# Designing an antibody Fv against an ImpA N-terminal domain-containing protein

Target, an ImpA N-terminal domain-containing protein from Enterobacteriaceae: MSYTTERHLKTGNDPRSMPDYSSLREELAKLTHPARPDVNWGNVEKLALNLFDINGVELQTAAWYTLARAQQAGIQGFNEGMAILDALIRYQWSAMWPASAHARIEILSSLSKRLQQLFRTLSLHRADLLNSCA

Starting heavy and light chains, each numbered sequentially: VH: QVQLVQSGAEVKKPGSSVKVSCKASGYTFDRGIYHWVRQAPGQGLEWMGEIWPILHSIDYNQRFKGRVTITADESTSTAYMELSSLRSEDTAVYYCARSTYEDGPALDIWGQGTLVTVSS VL: DIVMTQTPLSLSVTPGQPASISCRSSQSVVNSNGKSKLHWYLQKPGQSPQLLIYEASNRESGVPDRFSGSGSGTDFTLKISRVEAEDVGVYYCMQSFFIPATFGQGTKLEIK

Computed backbone of the complex, before any changes:
Amino acid sequence: MSYTTERHLKTGNDPRSMPDYSSLREELAKLTHPARPDVNWGNVEKLALNLFDINGVELQTAAWYTLARAQQAGIQGFNEGMAILDALIRYQWSAMWPASAHARIEILSSLSKRLQQLFRTLSLHRADLLNSCA
Amino acid sequence: QVQLVQSGAEVKKPGSSVKVSCKASGYTFDRGIYHWVRQAPGQGLEWMGEIWPILHSIDYNQRFKGRVTITADESTSTAYMELSSLRSEDTAVYYCARSTYEDGPALDIWGQGTLVTVSS
Amino acid sequence: DIVMTQTPLSLSVTPGQPASISCRSSQSVVNSNGKSKLHWYLQKPGQSPQLLIYEASNRESGVPDRFSGSGSGTDFTLKISRVEAEDVGVYYCMQSFFIPATFGQGTKLEIK
Repeated sequence: MSYTTERHLKTGNDPRSMPDYSSLREELAKLTHPARPDVNWGNVEKLALNLFDINGVELQTAAWYTLARAQQAGIQGFNEGMAILDALIRYQWSAMWPASAHARIEILSSLSKRLQQLFRTLSLHRADLLNSCA
Repeated sequence: QVQLVQSGAEVKKPGSSVKVSCKASGYTFDRGIYHWVRQAPGQGLEWMGEIWPILHSIDYNQRFKGRVTITADESTSTAYMELSSLRSEDTAVYYCARSTYEDGPALDIWGQGTLVTVSS
Repeated sequence: DIVMTQTPLSLSVTPGQPASISCRSSQSVVNSNGKSKLHWYLQKPGQSPQLLIYEASNRESGVPDRFSGSGSGTDFTLKISRVEAEDVGVYYCMQSFFIPATFGQGTKLEIK
């Protein structure tokens, strides 16, 4: 798609009243399950893409999309998710949901911590990950 | 044995802040989602917000509009709720509660409650 | 916000008799898999709330089988087949599908 130079990313509003957002939260809640059923990261990705289509891109869903892509495809998936986050931050920072800078920092910090755990367990090159995030 | 133990009762003046702690034990802390629910005297239950330590994610009830801050310290297995700009209407018992995937987002474990009294 | 409406707000029941509490949500709280994110709690006098029923019809571990839940969509019912003295307290329904989570007003159950 040729949206990066000629069109703005469609920003989304608060997704918390949307059923697909609730379904994303339910899938991610499997991380708390004692029997540890595998999170269907493909389903997380699918629900996130549907929210982008219906609601637009907002920071929380974009962060979960990035996590799902990284879980499925490692560094390559991470870079795909980061491209969306970069576009959102560069072009939509003043308008994006959530409006609070504190809330935005919490979302990004949460993503960073989860990605650090993921790449530690995948035996990926830690220096390569840090350079990509910088 | 899984339990949530909250900090003790507090008496506060209007305009001040209160921070209530909720220590989890008998369970891996980041396998829970921790909620705060309050109950004014003789009244029902009001959900204030939640924190997901496993995701480092927080959601608030917009009714409290920036007066509530929920945090967690994974090293001590403790969730916190701070309510600022206290008013007499904030006098209530404040509960922490846990949910997991197994029981849906139902609140399966509750703390003993913390009475916060706001009086001039 | 999703409004949860309980009826009745108060019950007085002879021991051994059944009781029924209704909970109605202002919107459907059913997820894409057909699971109702509707839960029931009992708060006994002087105690914290305790979970009785999750996802409309599943009893929490340790809850007597005289408690049952039913319903889907927007209309839910908690039934107690034979009320006992230990069942005294306030019953709350709660939806957890949408943010913020919201509770019903409560139904106080007393023994005649």

Every structure and binding verdict here comes from computation, not measurement.

## The CDR3 loops and their neighbours

Trial 1. Light Ile99 rests against target Arg16 and Arg25. Does light p.Ile99Leu improve on the starting sequence?

Prediction: Yes, and it becomes the parent sequence. Leucine touches the same arginines, while target Arg16 trades a salt bridge with heavy Asp59 for a hydrogen bond to the heavy Tyr60 backbone. Leucine's shape may fit the arginines better.

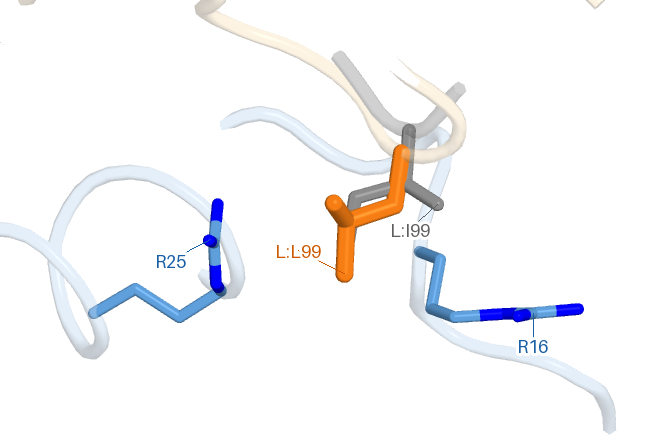
Light p.Ile99Leu, with the old side chain gray, the new one orange, and target Arg16 and Arg25 blue. In every panel, a dashed line is a polar contact in that particular model; only those that persist from model to model count as bonds in the text.

Trial 2. Heavy Tyr101 touches target Ala29, Lys30 and His33, and its backbone hydrogen-bonds to Thr32. How does heavy p.Tyr101His rank against the parent sequence?

Prediction: Below it. Histidine keeps only the His33 contact, and losing the backbone bond may be the main cost.

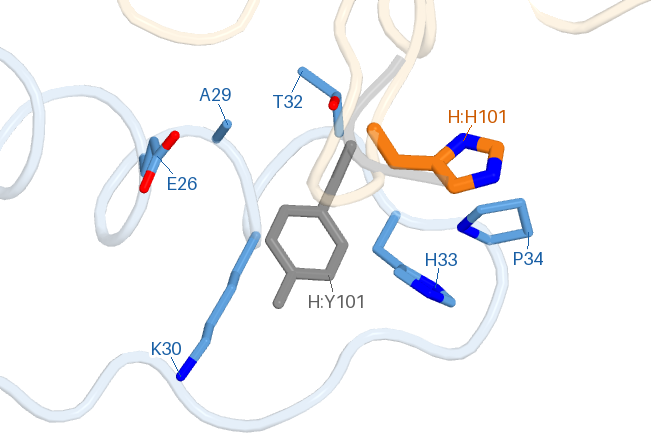
Heavy p.Tyr101His with target Ala29, Lys30, Thr32 and His33.

Trial 3. Heavy Tyr101 lies along target Ala29 to His33, and light Phe98 covers target Ser17, Met18 and Pro19. Would heavy p.Tyr101Phe/light p.Phe98Gly outcompete the parent sequence?

Prediction: Plausibly not; they look evenly matched. Heavy Phe101 keeps tyrosine's contacts, suggesting the hydroxyl is dispensable. Light Gly98 gives up the ring's packing, perhaps offset by light Ser32 reaching target Pro19 and Asp20.

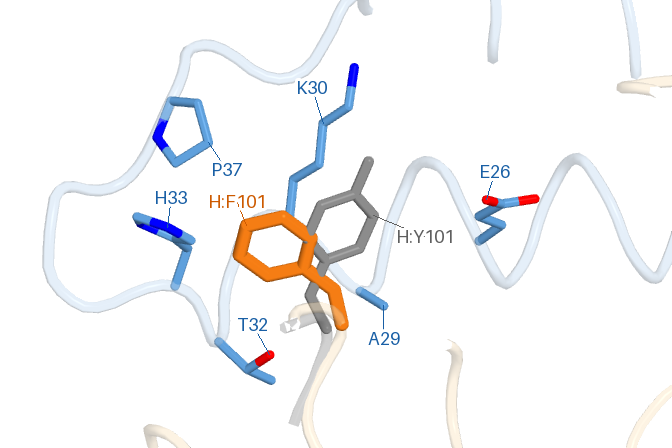
Heavy p.Tyr101Phe with target Ala29, Lys30, Thr32 and His33.

Trial 4. Heavy Ile54 touches target Leu31 and hydrogen-bonds through its backbone to Arg114; light Leu99 meets target Arg16 and Arg25. Does heavy p.Ile54Val/light p.Leu99Ile gain or lose affinity?

Prediction: It loses a great deal of predicted affinity. Both positions keep their contacts and even add some, leaving the drop unexplained. Undoing the first trial's change probably contributes.

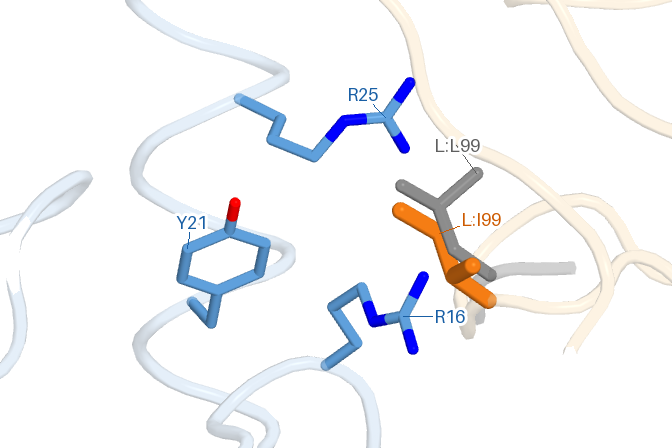
Light p.Leu99Ile with target Arg16, Tyr21 and Arg25.

## Around target Leu31 to Pro34

Trial 5. Heavy Arg31 touches target Thr32 and hydrogen-bonds to the His33 backbone; light Ser96 grazes target Arg25. Is heavy p.Arg31Glu/light p.Ser96Asn an improvement?

Prediction: No, it is a step backward. Heavy Glu31 meets target Pro34 instead, light Asn96 stays peripheral, and heavy Leu55 leaves target Leu28. The lost contacts may matter, but neither change is tested alone.

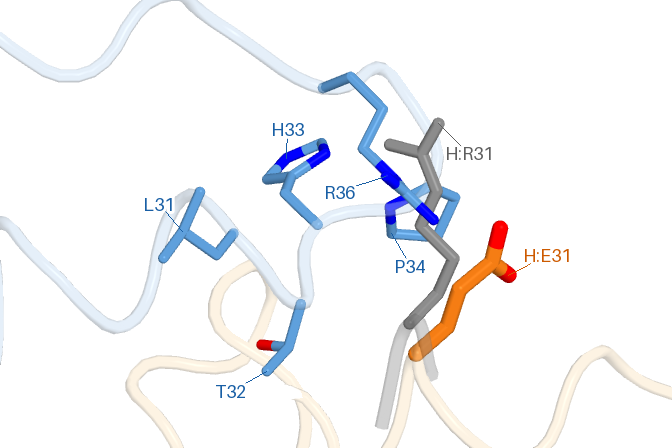
Heavy p.Arg31Glu with target Thr32, His33 and Pro34.

Trial 6. Heavy Ile54 sits on target Leu31; heavy His56 touches target Ser110 and Lys113, with a backbone hydrogen bond to Ser110. Where does heavy p.Ile54Val/p.His56Asp rank?

Prediction: Level with the parent sequence. Valine preserves isoleucine's contacts, and aspartate loses only Lys113. Valine, which is β-branched like isoleucine, seems tolerable in this pairing.

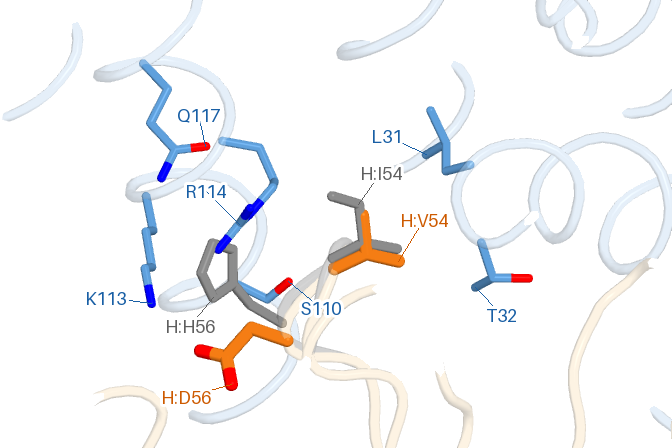
Heavy p.Ile54Val/p.His56Asp with target Leu31, Ser110, Lys113 and Arg114.

Trial 7. Heavy Ser57 skims target Gln60, Trp64 and Ser110, while heavy Tyr101 leans on target Ala29, Lys30 and His33. Would heavy p.Ser57Thr/p.Tyr101Gly outcompete the parent sequence?

Prediction: Yes, plausibly, and both changes carry forward. Threonine stays marginal, glycine retains the backbone bond to target Thr32, and heavy Glu102 reaches target Pro34. That bond may matter more than the ring, and glycine may let the loop resettle, though either change could supply the gain.

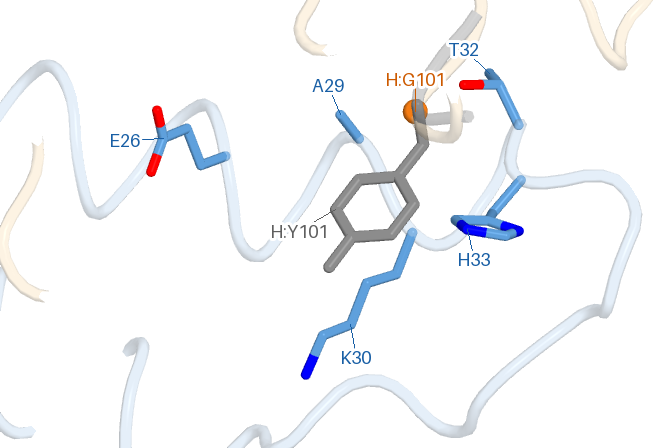
Heavy p.Tyr101Gly with target Ala29, Lys30, Thr32 and His33.

Trial 8. Heavy Ile54 still touches target Leu31 and bonds to Arg114. Does heavy p.Ile54Leu gain or lose affinity?

Prediction: Modelled affinity falls sharply. Leucine touches target Leu31 and Thr32, but the backbone bond to Arg114 disappears, as does that from heavy His56 to target Ser110. Moving the side chain's branch point probably disturbs how the loop sits.

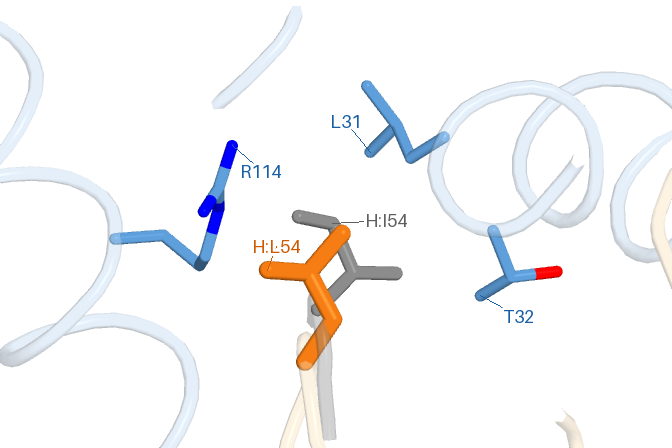
Heavy p.Ile54Leu with target Leu31, Thr32 and Arg114.

## The light-chain loops and nearby heavy-chain sites

Trial 9. Light Phe98 covers target Ser17 and Pro19, and heavy Ile54 engages target Leu31 and Arg114. Does heavy p.Ile54Leu/light p.Phe98Tyr improve on the parent sequence?

Prediction: No, it is a large step backward. Tyrosine adds contact with target Met18, but leucine again loses the Arg114 bond. Given the previous trial, leucine is the likely cause.

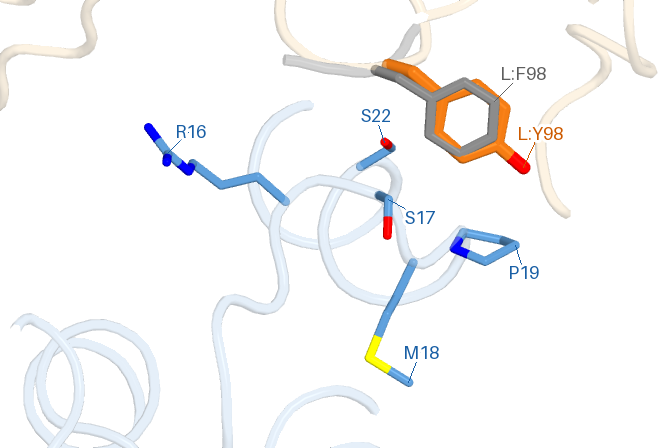
Light p.Phe98Tyr with target Ser17, Met18 and Pro19.

Trial 10. Heavy Arg31 now bonds to the target Leu31 backbone and lies against the like-charged Arg36; light Leu99 touches target Arg16 and Arg25. How does heavy p.Arg31Gly/light p.Leu99Gln rank?

Prediction: Below the parent sequence. Glycine merely brushes target Thr32, while glutamine keeps both arginine contacts. The lost hydrogen bond, glutamine's polarity, or both could be responsible.

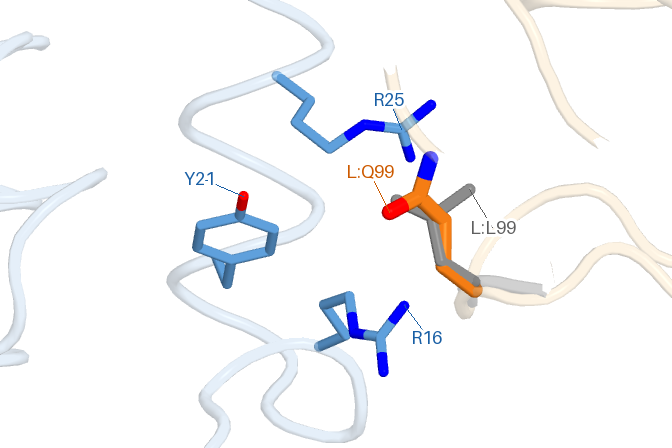
Light p.Leu99Gln with target Arg16, Tyr21 and Arg25.

Trial 11. Heavy Leu55 nestles against target Leu28 and Leu31; light Phe97 touches target Pro19 and Ser22, with a backbone bond to Ser22. Would heavy p.Leu55Asp/light p.Phe97His outcompete the parent sequence?

Prediction: No, it would plausibly lose badly. No reliable binding arrangement emerges, so the new contacts are unknown. Burying a charge against two leucines is a likely penalty, though histidine may contribute.

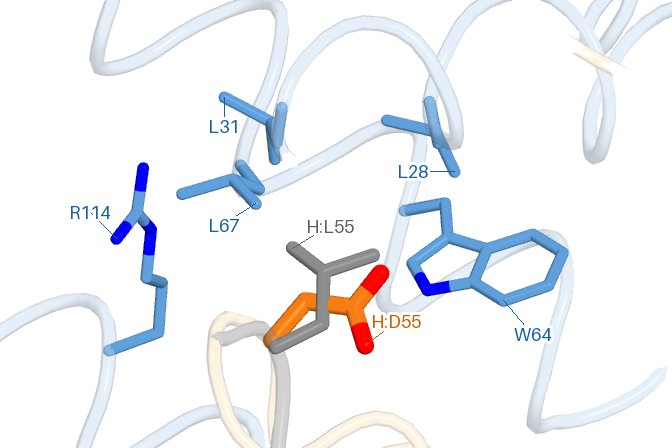
Heavy p.Leu55Asp, overlaid on the parent sequence's pose, with target Leu28, Leu31, Trp64 and Leu67.

Trial 12. Light Asn31 touches and hydrogen-bonds to target Glu26, and light Ser32 grazes target Ser23. Does light p.Asn31Ser/p.Ser32Leu gain or lose affinity?

Prediction: Neither; expected affinity is about the same. Serine keeps the Glu26 bond, light Asn33 adds another, and leucine settles against Ser23. These additions may only balance asparagine's lost packing.

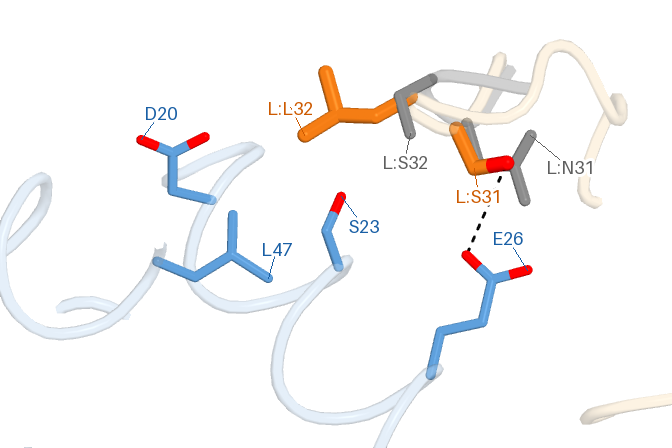
Light p.Asn31Ser/p.Ser32Leu with target Ser23 and Glu26.

Trial 13. Light Phe97 lies on target Pro19 and Ser22, while light Ala101 makes no consistent contact. Is light p.Phe97Trp/p.Ala101Phe an improvement?

Prediction: Yes, and both changes join the parent sequence. Tryptophan keeps the backbone bond to target Ser22 and spans Ser22, Ser23 and Glu26; phenylalanine just reaches target Arg25. The broader indole may cover this helix better, but an indirect effect of light Phe101 is also possible.

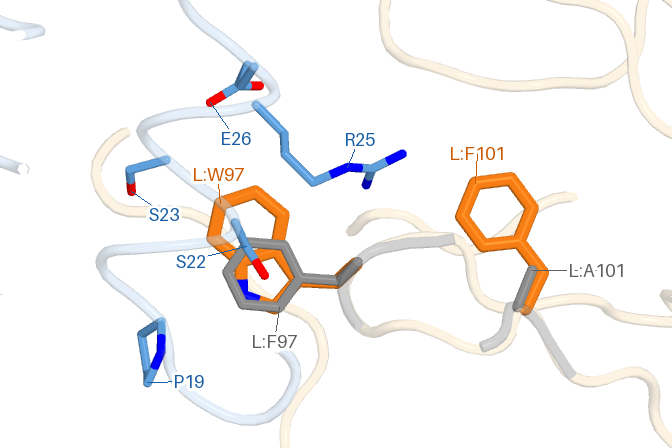
Light p.Phe97Trp/p.Ala101Phe with target Ser22, Ser23, Arg25 and Glu26.

## The heavy-chain CDR1 and CDR2 loops

Trial 14. Heavy Thr57 skims target Gln60, Trp64 and Ser110. Where does heavy p.Thr57Met rank?

Prediction: Level with the parent sequence. Methionine rests on target Trp64, and heavy Leu55 reaches target Arg114. The cost of ordering a flexible side chain may cancel the extra packing.

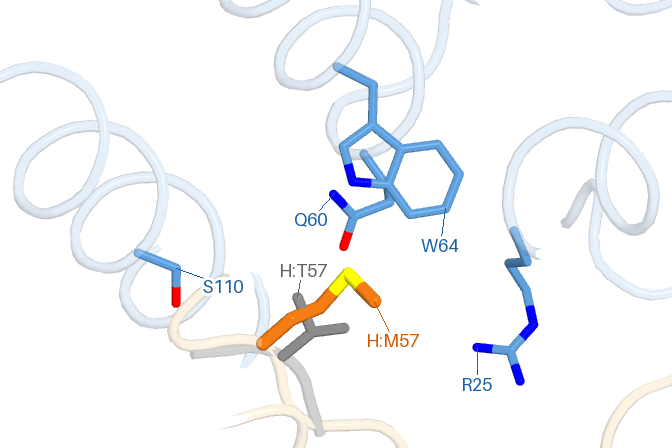
Heavy p.Thr57Met with target Gln60, Trp64 and Ser110.

Trial 15. Heavy Asp30 scarcely reaches target Thr32. Would heavy p.Asp30Leu outcompete the parent sequence?

Prediction: Plausibly not; the two look evenly matched. Leucine is equally peripheral, probably too far out for its chemistry to matter.

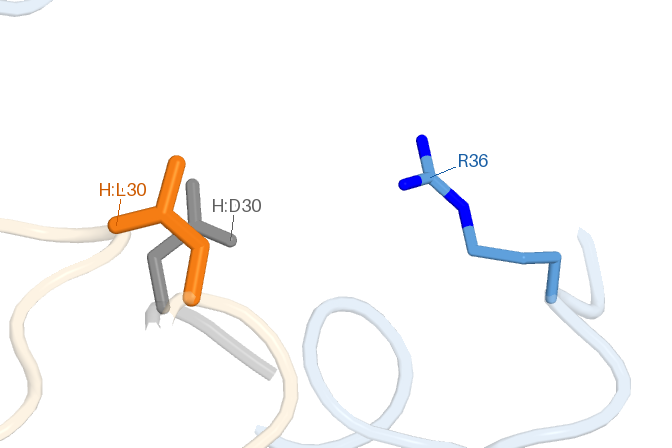
Heavy p.Asp30Leu with target Arg36.

Trial 16. Heavy His56 touches target Ser110 and Lys113, its backbone bonding to Ser110. Does heavy p.His56Phe gain or lose affinity?

Prediction: Neither; computed affinity is essentially unchanged. Phenylalanine keeps only the Ser110 packing, while heavy Tyr60 regains its bond to target Arg16. The position appears permissive.

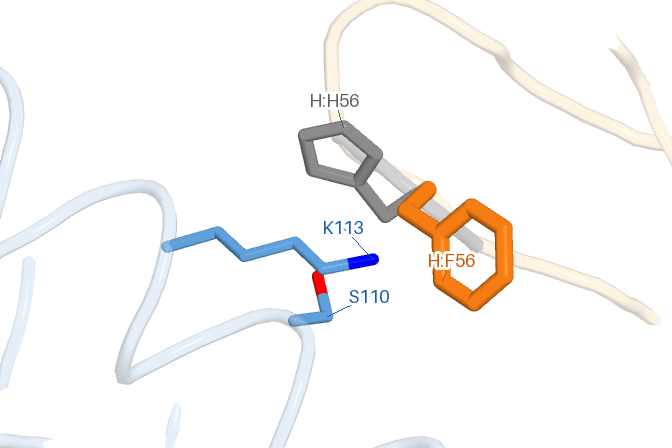
Heavy p.His56Phe with target Ser110 and Lys113.

## The whole interface

The best design carries heavy p.Ser57Thr/p.Tyr101Gly and light p.Phe97Trp/p.Ile99Leu/p.Ala101Phe. It is predicted to bind far better than the starting sequence, with a confidently modelled interface.

Final sequence: VH: QVQLVQSGAEVKKPGSSVKVSCKASGYTFDRGIYHWVRQAPGQGLEWMGEIWPILHTIDYNQRFKGRVTITADESTSTAYMELSSLRSEDTAVYYCARSTGEDGPALDIWGQGTLVTVSS VL: DIVMTQTPLSLSVTPGQPASISCRSSQSVVNSNGKSKLHWYLQKPGQSPQLLIYEASNRESGVPDRFSGSGSGTDFTLKISRVEAEDVGVYYCMQSWFLPFTFGQGTKLEIK

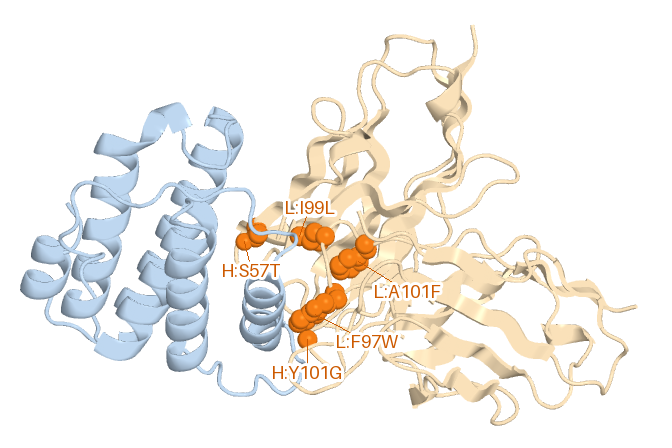
The final complex, with the target pale blue, the binder pale orange and side chains that differ from the start as orange spheres.

The predictions favor a hydrophobic centre, with heavy Trp52, Ile54 and Leu55 covering target Leu28, Ala29 and Leu31. Salt bridges flank it, joining heavy Glu50 to target Arg25, heavy Asp59 to target Arg16, and light Lys37 to target Glu26. Heavy Trp52 and these charged positions are never varied.

They also favor leucine at light 99, against the target arginines, and a β-branched residue at heavy 54, although its bond to target Arg114 is absent from the final model. Heavy 101 seems to need its backbone bond to target Thr32 more than a ring. Glycine there and tryptophan at light 97 both fare well, each alongside a partner change. Heavy 30, 56 and 57 appear tolerant.

The predictions argue against leucine at heavy 54 and histidine at heavy 101. Paired changes also caution, less conclusively, against a charge at heavy 55, polar residues at light 97 or 99, and replacing heavy Arg31.